The binder covers a patch of antibiotic biosynthesis monooxygenase, from Alphaproteobacteria, where helices lie beside strands and loops, and nonpolar side chains mingle with polar and charged ones.

The target sequence is: MSKHALFLHHRTKPGARDAVQQVWQKHMQPAIEANEGHEVYVYSFGIGPDTICAFQVYGSAEDANAFLKIPAYLAYELEVAPLLDGPPHVEVLRPQWIKGKSFAQPGPVKL

The binder is a nanobody of 124 residues, which starts as: QVQLVESGGGLVQAGGSLKVSCAASGRTSDILSTAWFRQAPGKEREFVSGILARWSLKYADSVKGRFTISRDNTKNTVSLQMDSLKPEDTAVYYCAATGEVPMDISPPEDYDYWGQGTQVTVSS

Backbone model:
């Protein structure tokens, strides 16, 4: 099976980035934590004030298809839309090489 | 279990604009990708534009810069704004949907659900 990756780039309305993160924490963070189909998830603020990137790796295309259909994802999409400056940019990717460290558990980046 | 209904076709002069819409009903949460295809007389159906993997906007080279695809999730509607229309854009425009994530532009056989089509005619 090929691993399947998504790269998402969100542009938020001015001043809305923390609110977007709160919507993500409400709907997406618990679903991602529970989802065995995710092998990697990195939620990042851009250096500028109005951008967010999310990079994800799934074990397969089927795992990605399944996650994109869950109720939490649909709820996130509806609630976050008025806080965004247009639709997110999304790339669908086929990973060719991966390096990473083991983490004990998912969580916020310390300090 | 998903139904697609197109609307908004019609007759327009070259250089004009038209908006076609695709309303989805039924189990719309099963849809991951929605695309517009078109078929001119005597030709195969061809990809025009799509929203793939829920958000990835794609356009055929022949329509880039002239057509804009958009989605309204509160109405379960995908629309195609067609500007700077040419006689070569004359075709039946079809809405299609699938529950799969294509890696790129997909042939018509990859789509599970189809509308009945709406005619767009661009006169000289």
């Amino acid at each position: 099976m090929s691993k399947h990756a998504l790269f998402l780039h969100h542009r938020t309305k001015p001043g809305a980035r923390d609110a977007v993160q709160q919507v993500w924490q409400k709907h997406m963070q618990p679903a991602i934590e529970a989802n065995e189909g995710h092998e990697v998830y990195v939620y990042s603020f851009g250096i500028g004030p109005d951008t967010i990137c999310a990079f994800q790796v799934y074990g397969s295309a089927e795992d990605a298809n399944a996650f994109l259909k869950i109720p939490a994802y649909l709820a996130y999409e509806l609630e976050v839309a008025p806080l965004l400056d247009g639709p997110p940019h999304v790339e669908v990717l086929r990973p060719q090489w991966i390096k990473g460290k083991s983490f004990a558990q998912p969580g916020p980046v310390k300090l | 279990q998903v139904q697609l209904v197109e609307s908004g076709g019609g007759l327009v002069q070259a250089g004009g604009s038209l908006k076609v819409s695709c309303a989805a009903s039924g189990r719309t949460s099963d849809i991951l990708s929605t695309a517009w295809f078109r078929q001119a007389p005597g030709k195969e159906r061809e990809f025009v534009s799509g929203i793939l993997a829920r958000w990835s906007l794609k356009y055929a080279d022949s329509v880039k810069g002239r057509f804009t695809i958009s989605r309204d999730n509160t109405k379960n509607t995908v629309s195609l704004q067609m500007d700077s229309l040419k006689p070569e854009d004359t075709a039946v425009y079809y809405c299609a949907a699938t529950g799969e994530v294509p890696m790129d532009i997909s042939p018509p056989e990859d789509y599970d659900y189809w509308g009945q089509g709406t005619q767009v005619t661009v006169s000289s």

Residues are numbered sequentially along each chain, not by an antibody scheme. All structures here, and the effect of every mutation, are computed rather than measured. Each mutant is built on the current lead and compared with it, beginning with the starting design.

Does binding get worse or better with R to N at position 54?

Worse, the prediction says. This CDR2 mutation swaps a long, positive side chain for a short, neutral one. Neither version can be placed reliably on the target, so no contact explains the loss. The starting design stays.

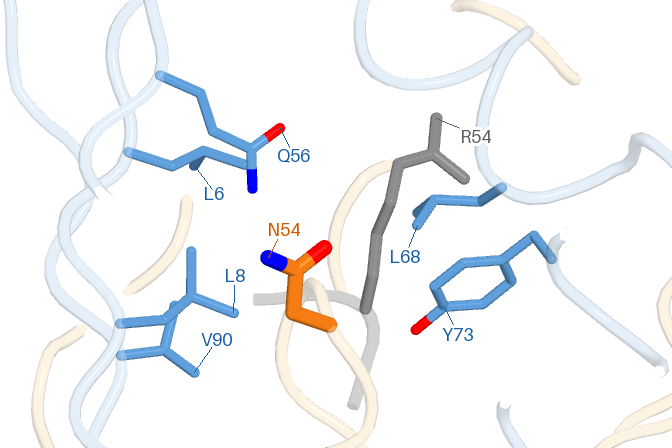
R to N at position 54, with the old binder laid onto the new pose, showing the old side chain in gray, the new in orange, and target residues including L68, Y73 and V90 in blue. Dashes in these pictures mark polar contacts in a single prediction; only those that persist from model to model count as bonds in the text.

What is the effect on recognition of L to N at position 32 together with E to Y at position 100?

Predicted recognition suffers. CDR1 loses a nonpolar side chain, and CDR3 trades an acid for an aromatic ring. The binder's placement remains uncertain and the two effects cannot be separated. Both mutations are dropped.

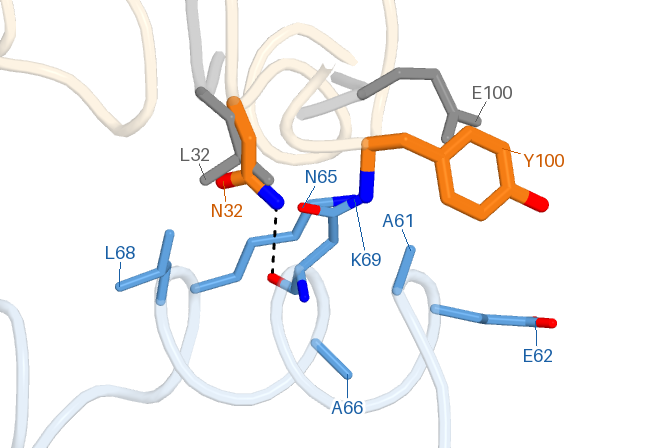
L to N at position 32 and E to Y at position 100, with target residues including N65, L68 and K69.

Is there any binding benefit from D to N at position 110?

Yes, a large predicted benefit. This CDR3 mutation removes a negative charge while keeping nearly the same shape, and the binder now takes up a defined position on the target. N110 makes no lasting contact itself, so the effect may be indirect, perhaps through loop shape or overall charge. This mutant becomes the current lead.

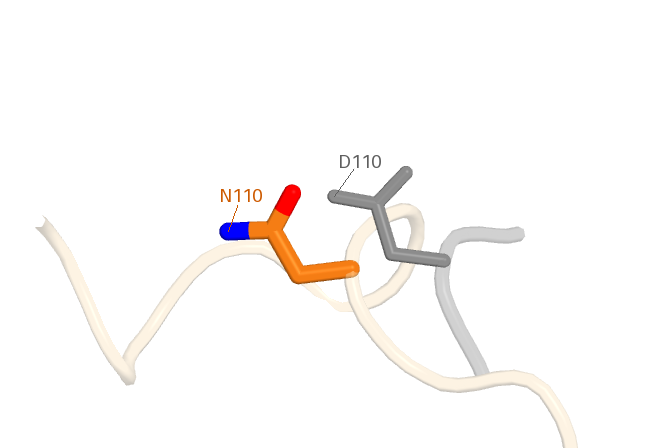
D to N at position 110, with no target residue close enough to draw.

After L to T at position 32, how well does this binder bind?

About as well as before, by prediction. In CDR1, L32 rests against the target's helical N65, L68 and K69, while the smaller threonine keeps only L68 and K69. Elsewhere, binder W55 loses contact with target E77 and L84, but the gains include a salt bridge from binder R71 to target E77. These shifts may offset each other, and leucine stays.

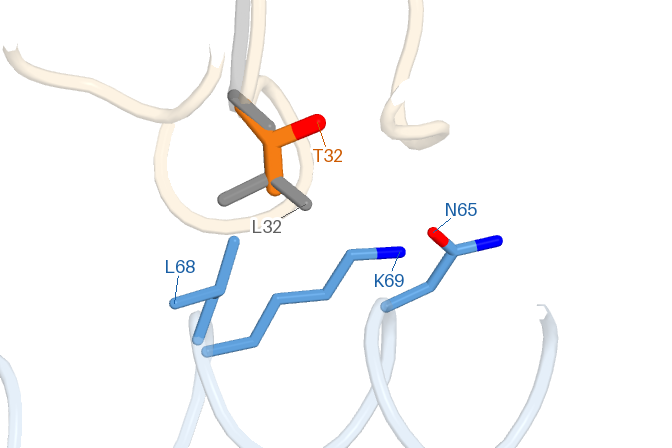
L to T at position 32, with target N65, L68 and K69.

Is binding worse or better with K to M at position 58?

Most likely neither, as modelled. In CDR2, K58 only grazes target H89 and V90, and the uncharged methionine has no consistent partner. The positive charge seems to matter little, as does a hydrogen bond from binder W55 to target E77, which also disappears. The current lead is unchanged.

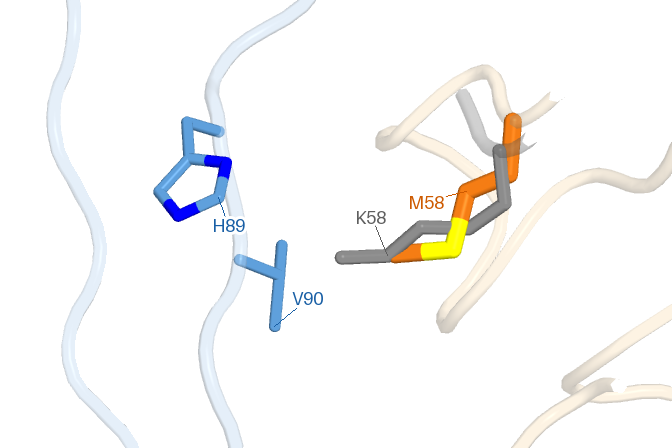
K to M at position 58, with target H89 and V90.

How does L to F at position 32 affect recognition of the target?

Predicted recognition suffers badly. Leucine sits against target N65, L68 and K69, but with phenylalanine the binder has no dependable placement. Since the smaller threonine is tolerated, the rigid ring may simply be too bulky to lie against this helix. Leucine is kept.

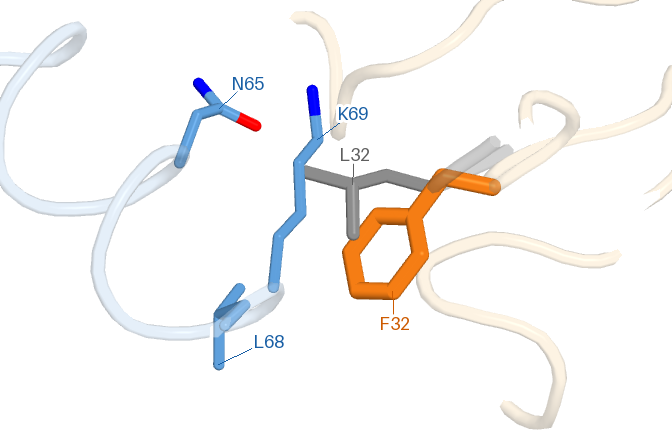
L to F at position 32, beside target N65, L68 and K69.

Any binding benefit from L to I at position 52 with A to Q at position 53?

None, as the pair is a predicted liability. In CDR2, L52 brushes target V90 and V92, a contact that isoleucine does not maintain. Binder A53 touches target V90, while glutamine also reaches L68 and hydrogen bonds to Y73. However, binder W55 comes away from target V90. The longer glutamine may displace the loop, though either mutation could be responsible. Neither is kept.

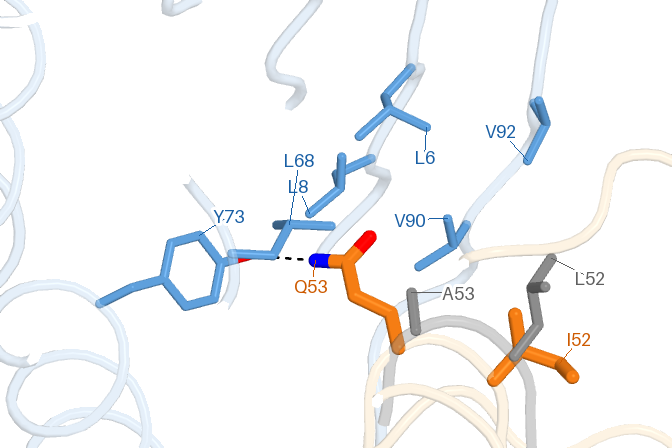
L to I at position 52 and A to Q at position 53, with target residues including L68, Y73, V90 and V92.

With S to E at position 56, how well does the binder bind?

It is expected to bind about as well as before. Like serine, glutamate at this CDR2 position lies against target H89 and V90, hydrogen bonding to H89 and the backbone of V90. Preserving this hold on the strand may be why it is tolerated, even though binder A53 loses its contact with target V90. Serine stays.

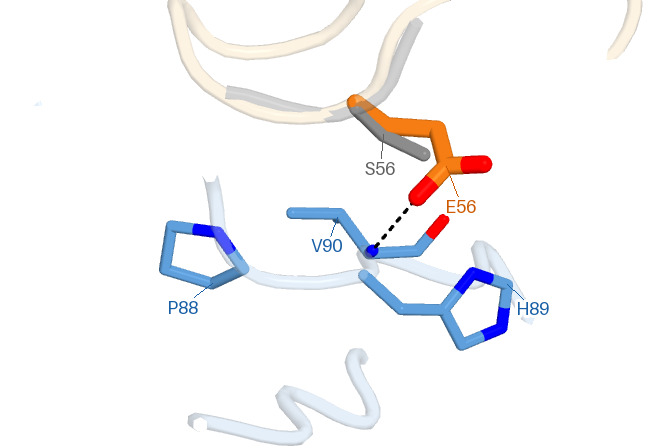
S to E at position 56, with target P88, H89 and V90.

Does P to R at position 107 make binding worse or better?

Neither, in the prediction. Proline and arginine both lack a steady target partner at this CDR3 position, which may be why so different a side chain changes so little. The mutation is not carried forward.

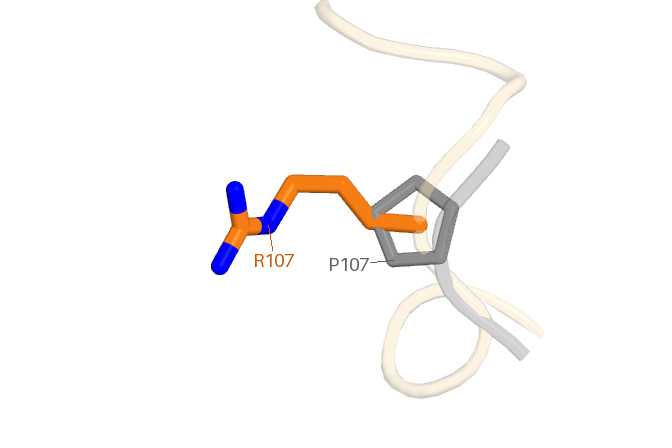
P to R at position 107, with no target residue near enough to show.

What happens to recognition with K to H at position 58 and T to V at position 98?

Predicted recognition improves. In CDR2, histidine gives up lysine's faint contact with target H89 and V90. In CDR3, valine replaces threonine's hydroxyl with a methyl group, and neither residue steadily engages the target. Target E77 gains a salt bridge with binder framework residue R71 and loses its hydrogen bond to binder W55. That exchange also accompanies threonine at position 32 without benefit, so the contacts leave the gain unexplained. Neither mutation can be credited alone, and both enter the current lead.

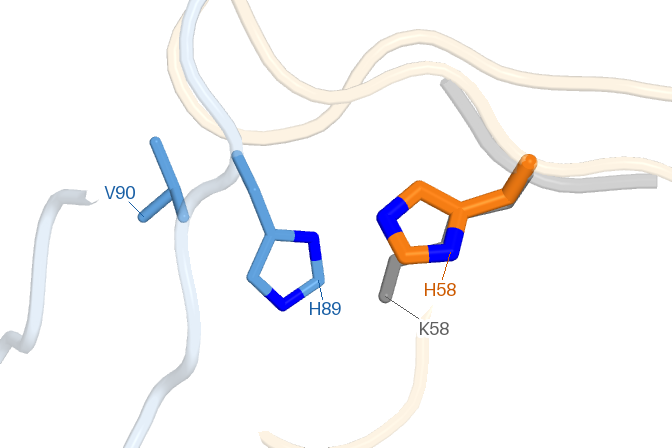
K to H at position 58, with target H89 and V90.

Does P to I at position 102 bring any binding benefit?

Yes, a predicted benefit. Both residues only skim target V92, but contacts shift elsewhere. Binder R54 and W55 now lean on target Y73, and binder V101 meets target A64, while R54 gives up a hydrogen bond to the backbone of target L68. Removing proline's backbone constraint may let CDR3 settle differently and seat the binder better. I102 joins the current lead.

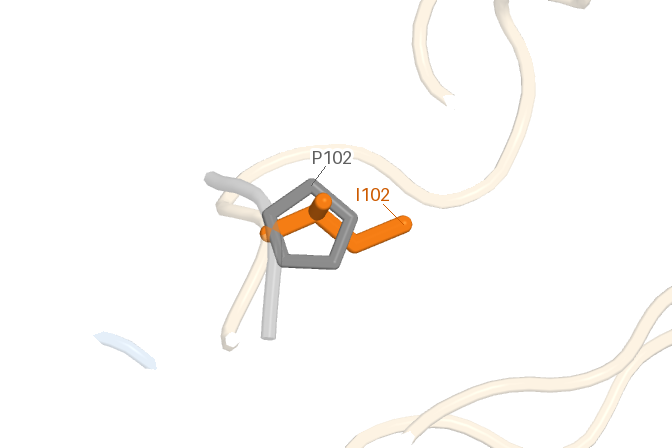
P to I at position 102, with no target residue close enough to draw.

After R to Y at position 54, how well does the binder bind?

Far less well, according to the prediction. In CDR2, R54 lies against target Y73 and forms a salt bridge with target E77. Tyrosine touches more of the target, including L6, L8, L68 and Y73, and hydrogen bonds to its Q56. But the salt bridge goes, binder A53 and W55 leave target V90, and W55 loses its hydrogen bond to Y73. The added contacts apparently cannot make up for these losses, so arginine stays.

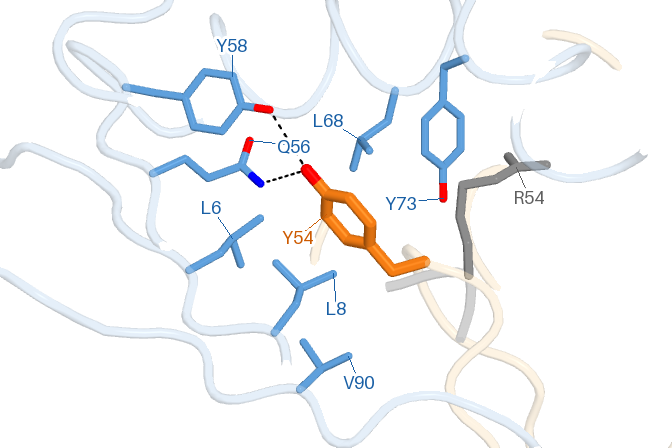
R to Y at position 54, with target residues including L6, L8, Q56, L68 and Y73.

Is binding worse or better with W to L at position 55 plus E to Y at position 100?

Much worse, as modelled. In CDR2, W55 spans target Y73, E77, P87, P88 and V90 and hydrogen bonds to Y73, whereas E100 in CDR3 hardly reaches target N65. The mutant cannot be placed reliably. Losing the broad tryptophan ring seems the likelier cause, but tyrosine at position 100 also appears in an earlier unfavorable pair and may contribute. Both mutations are dropped.

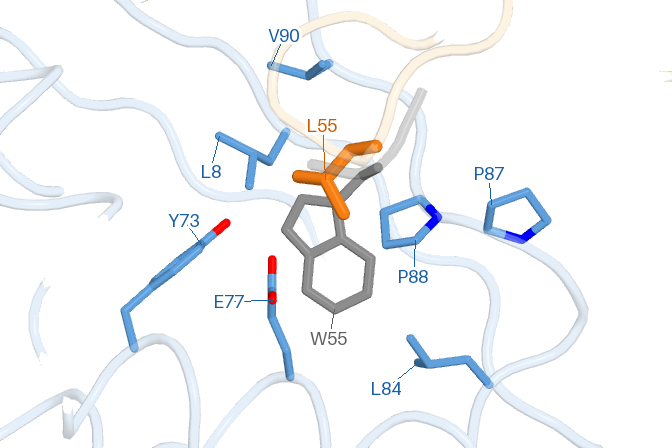
W to L at position 55, with target residues including Y73, E77, P87, P88 and V90.

How do S to R at position 56 and L to R at position 57 together affect recognition?

Predicted recognition suffers greatly. In CDR2, R56 keeps serine's hydrogen bond to the backbone of target V90 and adds a salt bridge to target E91, but loses the bond to H89 and the close fit against H89 and V90. Binder R57 only grazes target P87, where leucine rests snugly. Binder A53, V101 and M103 lose contacts too. Two adjacent long, positive side chains may unseat the binder, though their separate effects are unknown. Neither is adopted.

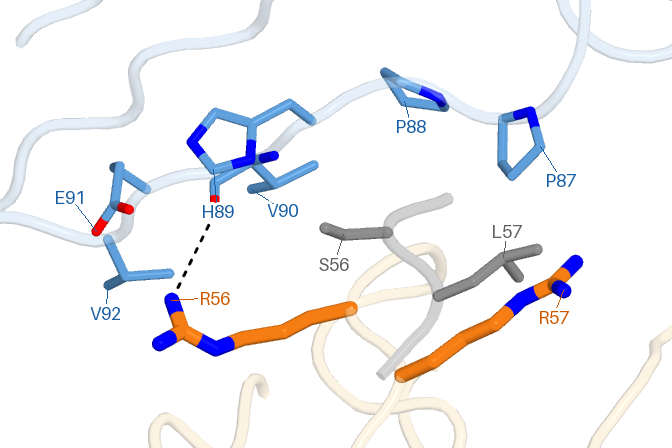
S to R at position 56 and L to R at position 57, with target P87 through V92.

Any binding benefit from G to R at position 99?

No benefit and no harm are predicted. This CDR3 residue hydrogen bonds to target K69 through its backbone, which arginine does as well as glycine, so the side chain seems to matter little. Binder D30 also comes to touch target K69, without evident gain. Glycine stays.

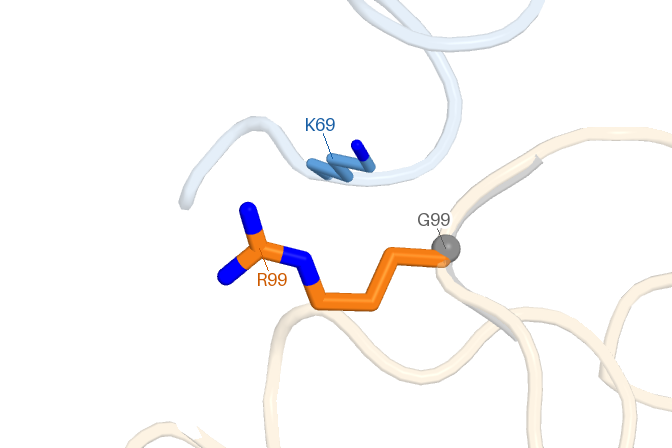
G to R at position 99, with target K69.

After W to N at position 55, how well does this binder bind?

It is expected to bind far less well. Tryptophan links the target's helical Y73 and E77 with its loop residues P87 and P88 and strand residue V90. With asparagine, the binder has no trustworthy placement. A small amide can hydrogen bond but presumably cannot cover this wide, largely nonpolar surface. Here the loss traces to position 55 alone, and tryptophan is kept.

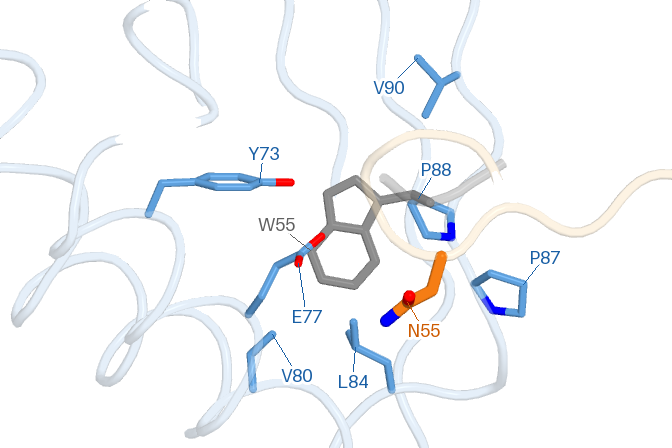
W to N at position 55, with target residues including Y73, E77, P87, P88 and V90.

The best design overall carries D to N at position 110, K to H at position 58, T to V at position 98 and P to I at position 102. It is predicted to bind far better than the starting design, with a confidently modelled interface.

Its sequence is: QVQLVESGGGLVQAGGSLKVSCAASGRTSDILSTAWFRQAPGKEREFVSGILARWSLHYADSVKGRFTISRDNTKNTVSLQMDSLKPEDTAVYYCAAVGEVIMDISPPENYDYWGQGTQVTVSS

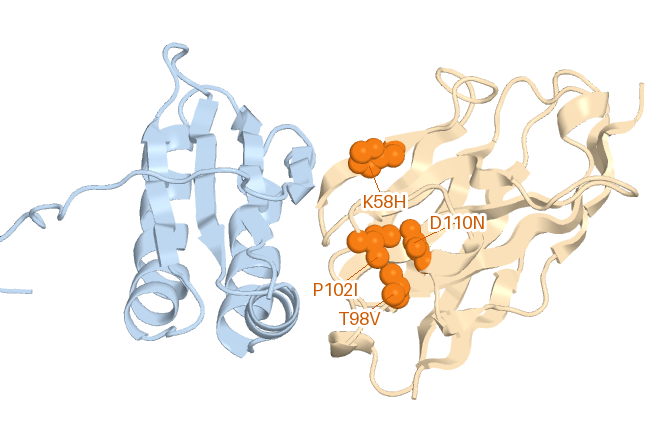
The whole final complex, with the target in pale blue, the binder in pale orange and the side chains that differ from the start as orange spheres.

What, then, does this target want from a binder?

The predictions favor an interface centered on CDR2, with tryptophan at position 55 spanning helix, loop and strand, and arginine at 54 pairing with target E77 alongside framework R71. Position 56 suits a hydrogen-bonding partner for target H89, either serine or glutamate. Small A53 and nonpolar L57 cover target V90 and P87, though neither is tested alone. Binder position 32 suits a modest side chain such as leucine or threonine. In CDR3, nonpolar V101 and M103 cover target V92, while backbone groups bond to target N65 and K69.

The predictions also favor binder N110, I102 and the pairing of H58 with V98, all with little or no target contact. They disfavor phenylalanine at 32, asparagine or tyrosine at 54, shrinking W55, isoleucine at 52 with glutamine at 53, and paired arginines at 56 and 57. New contacts appear to be worth little when they cost W55 its place against target V90.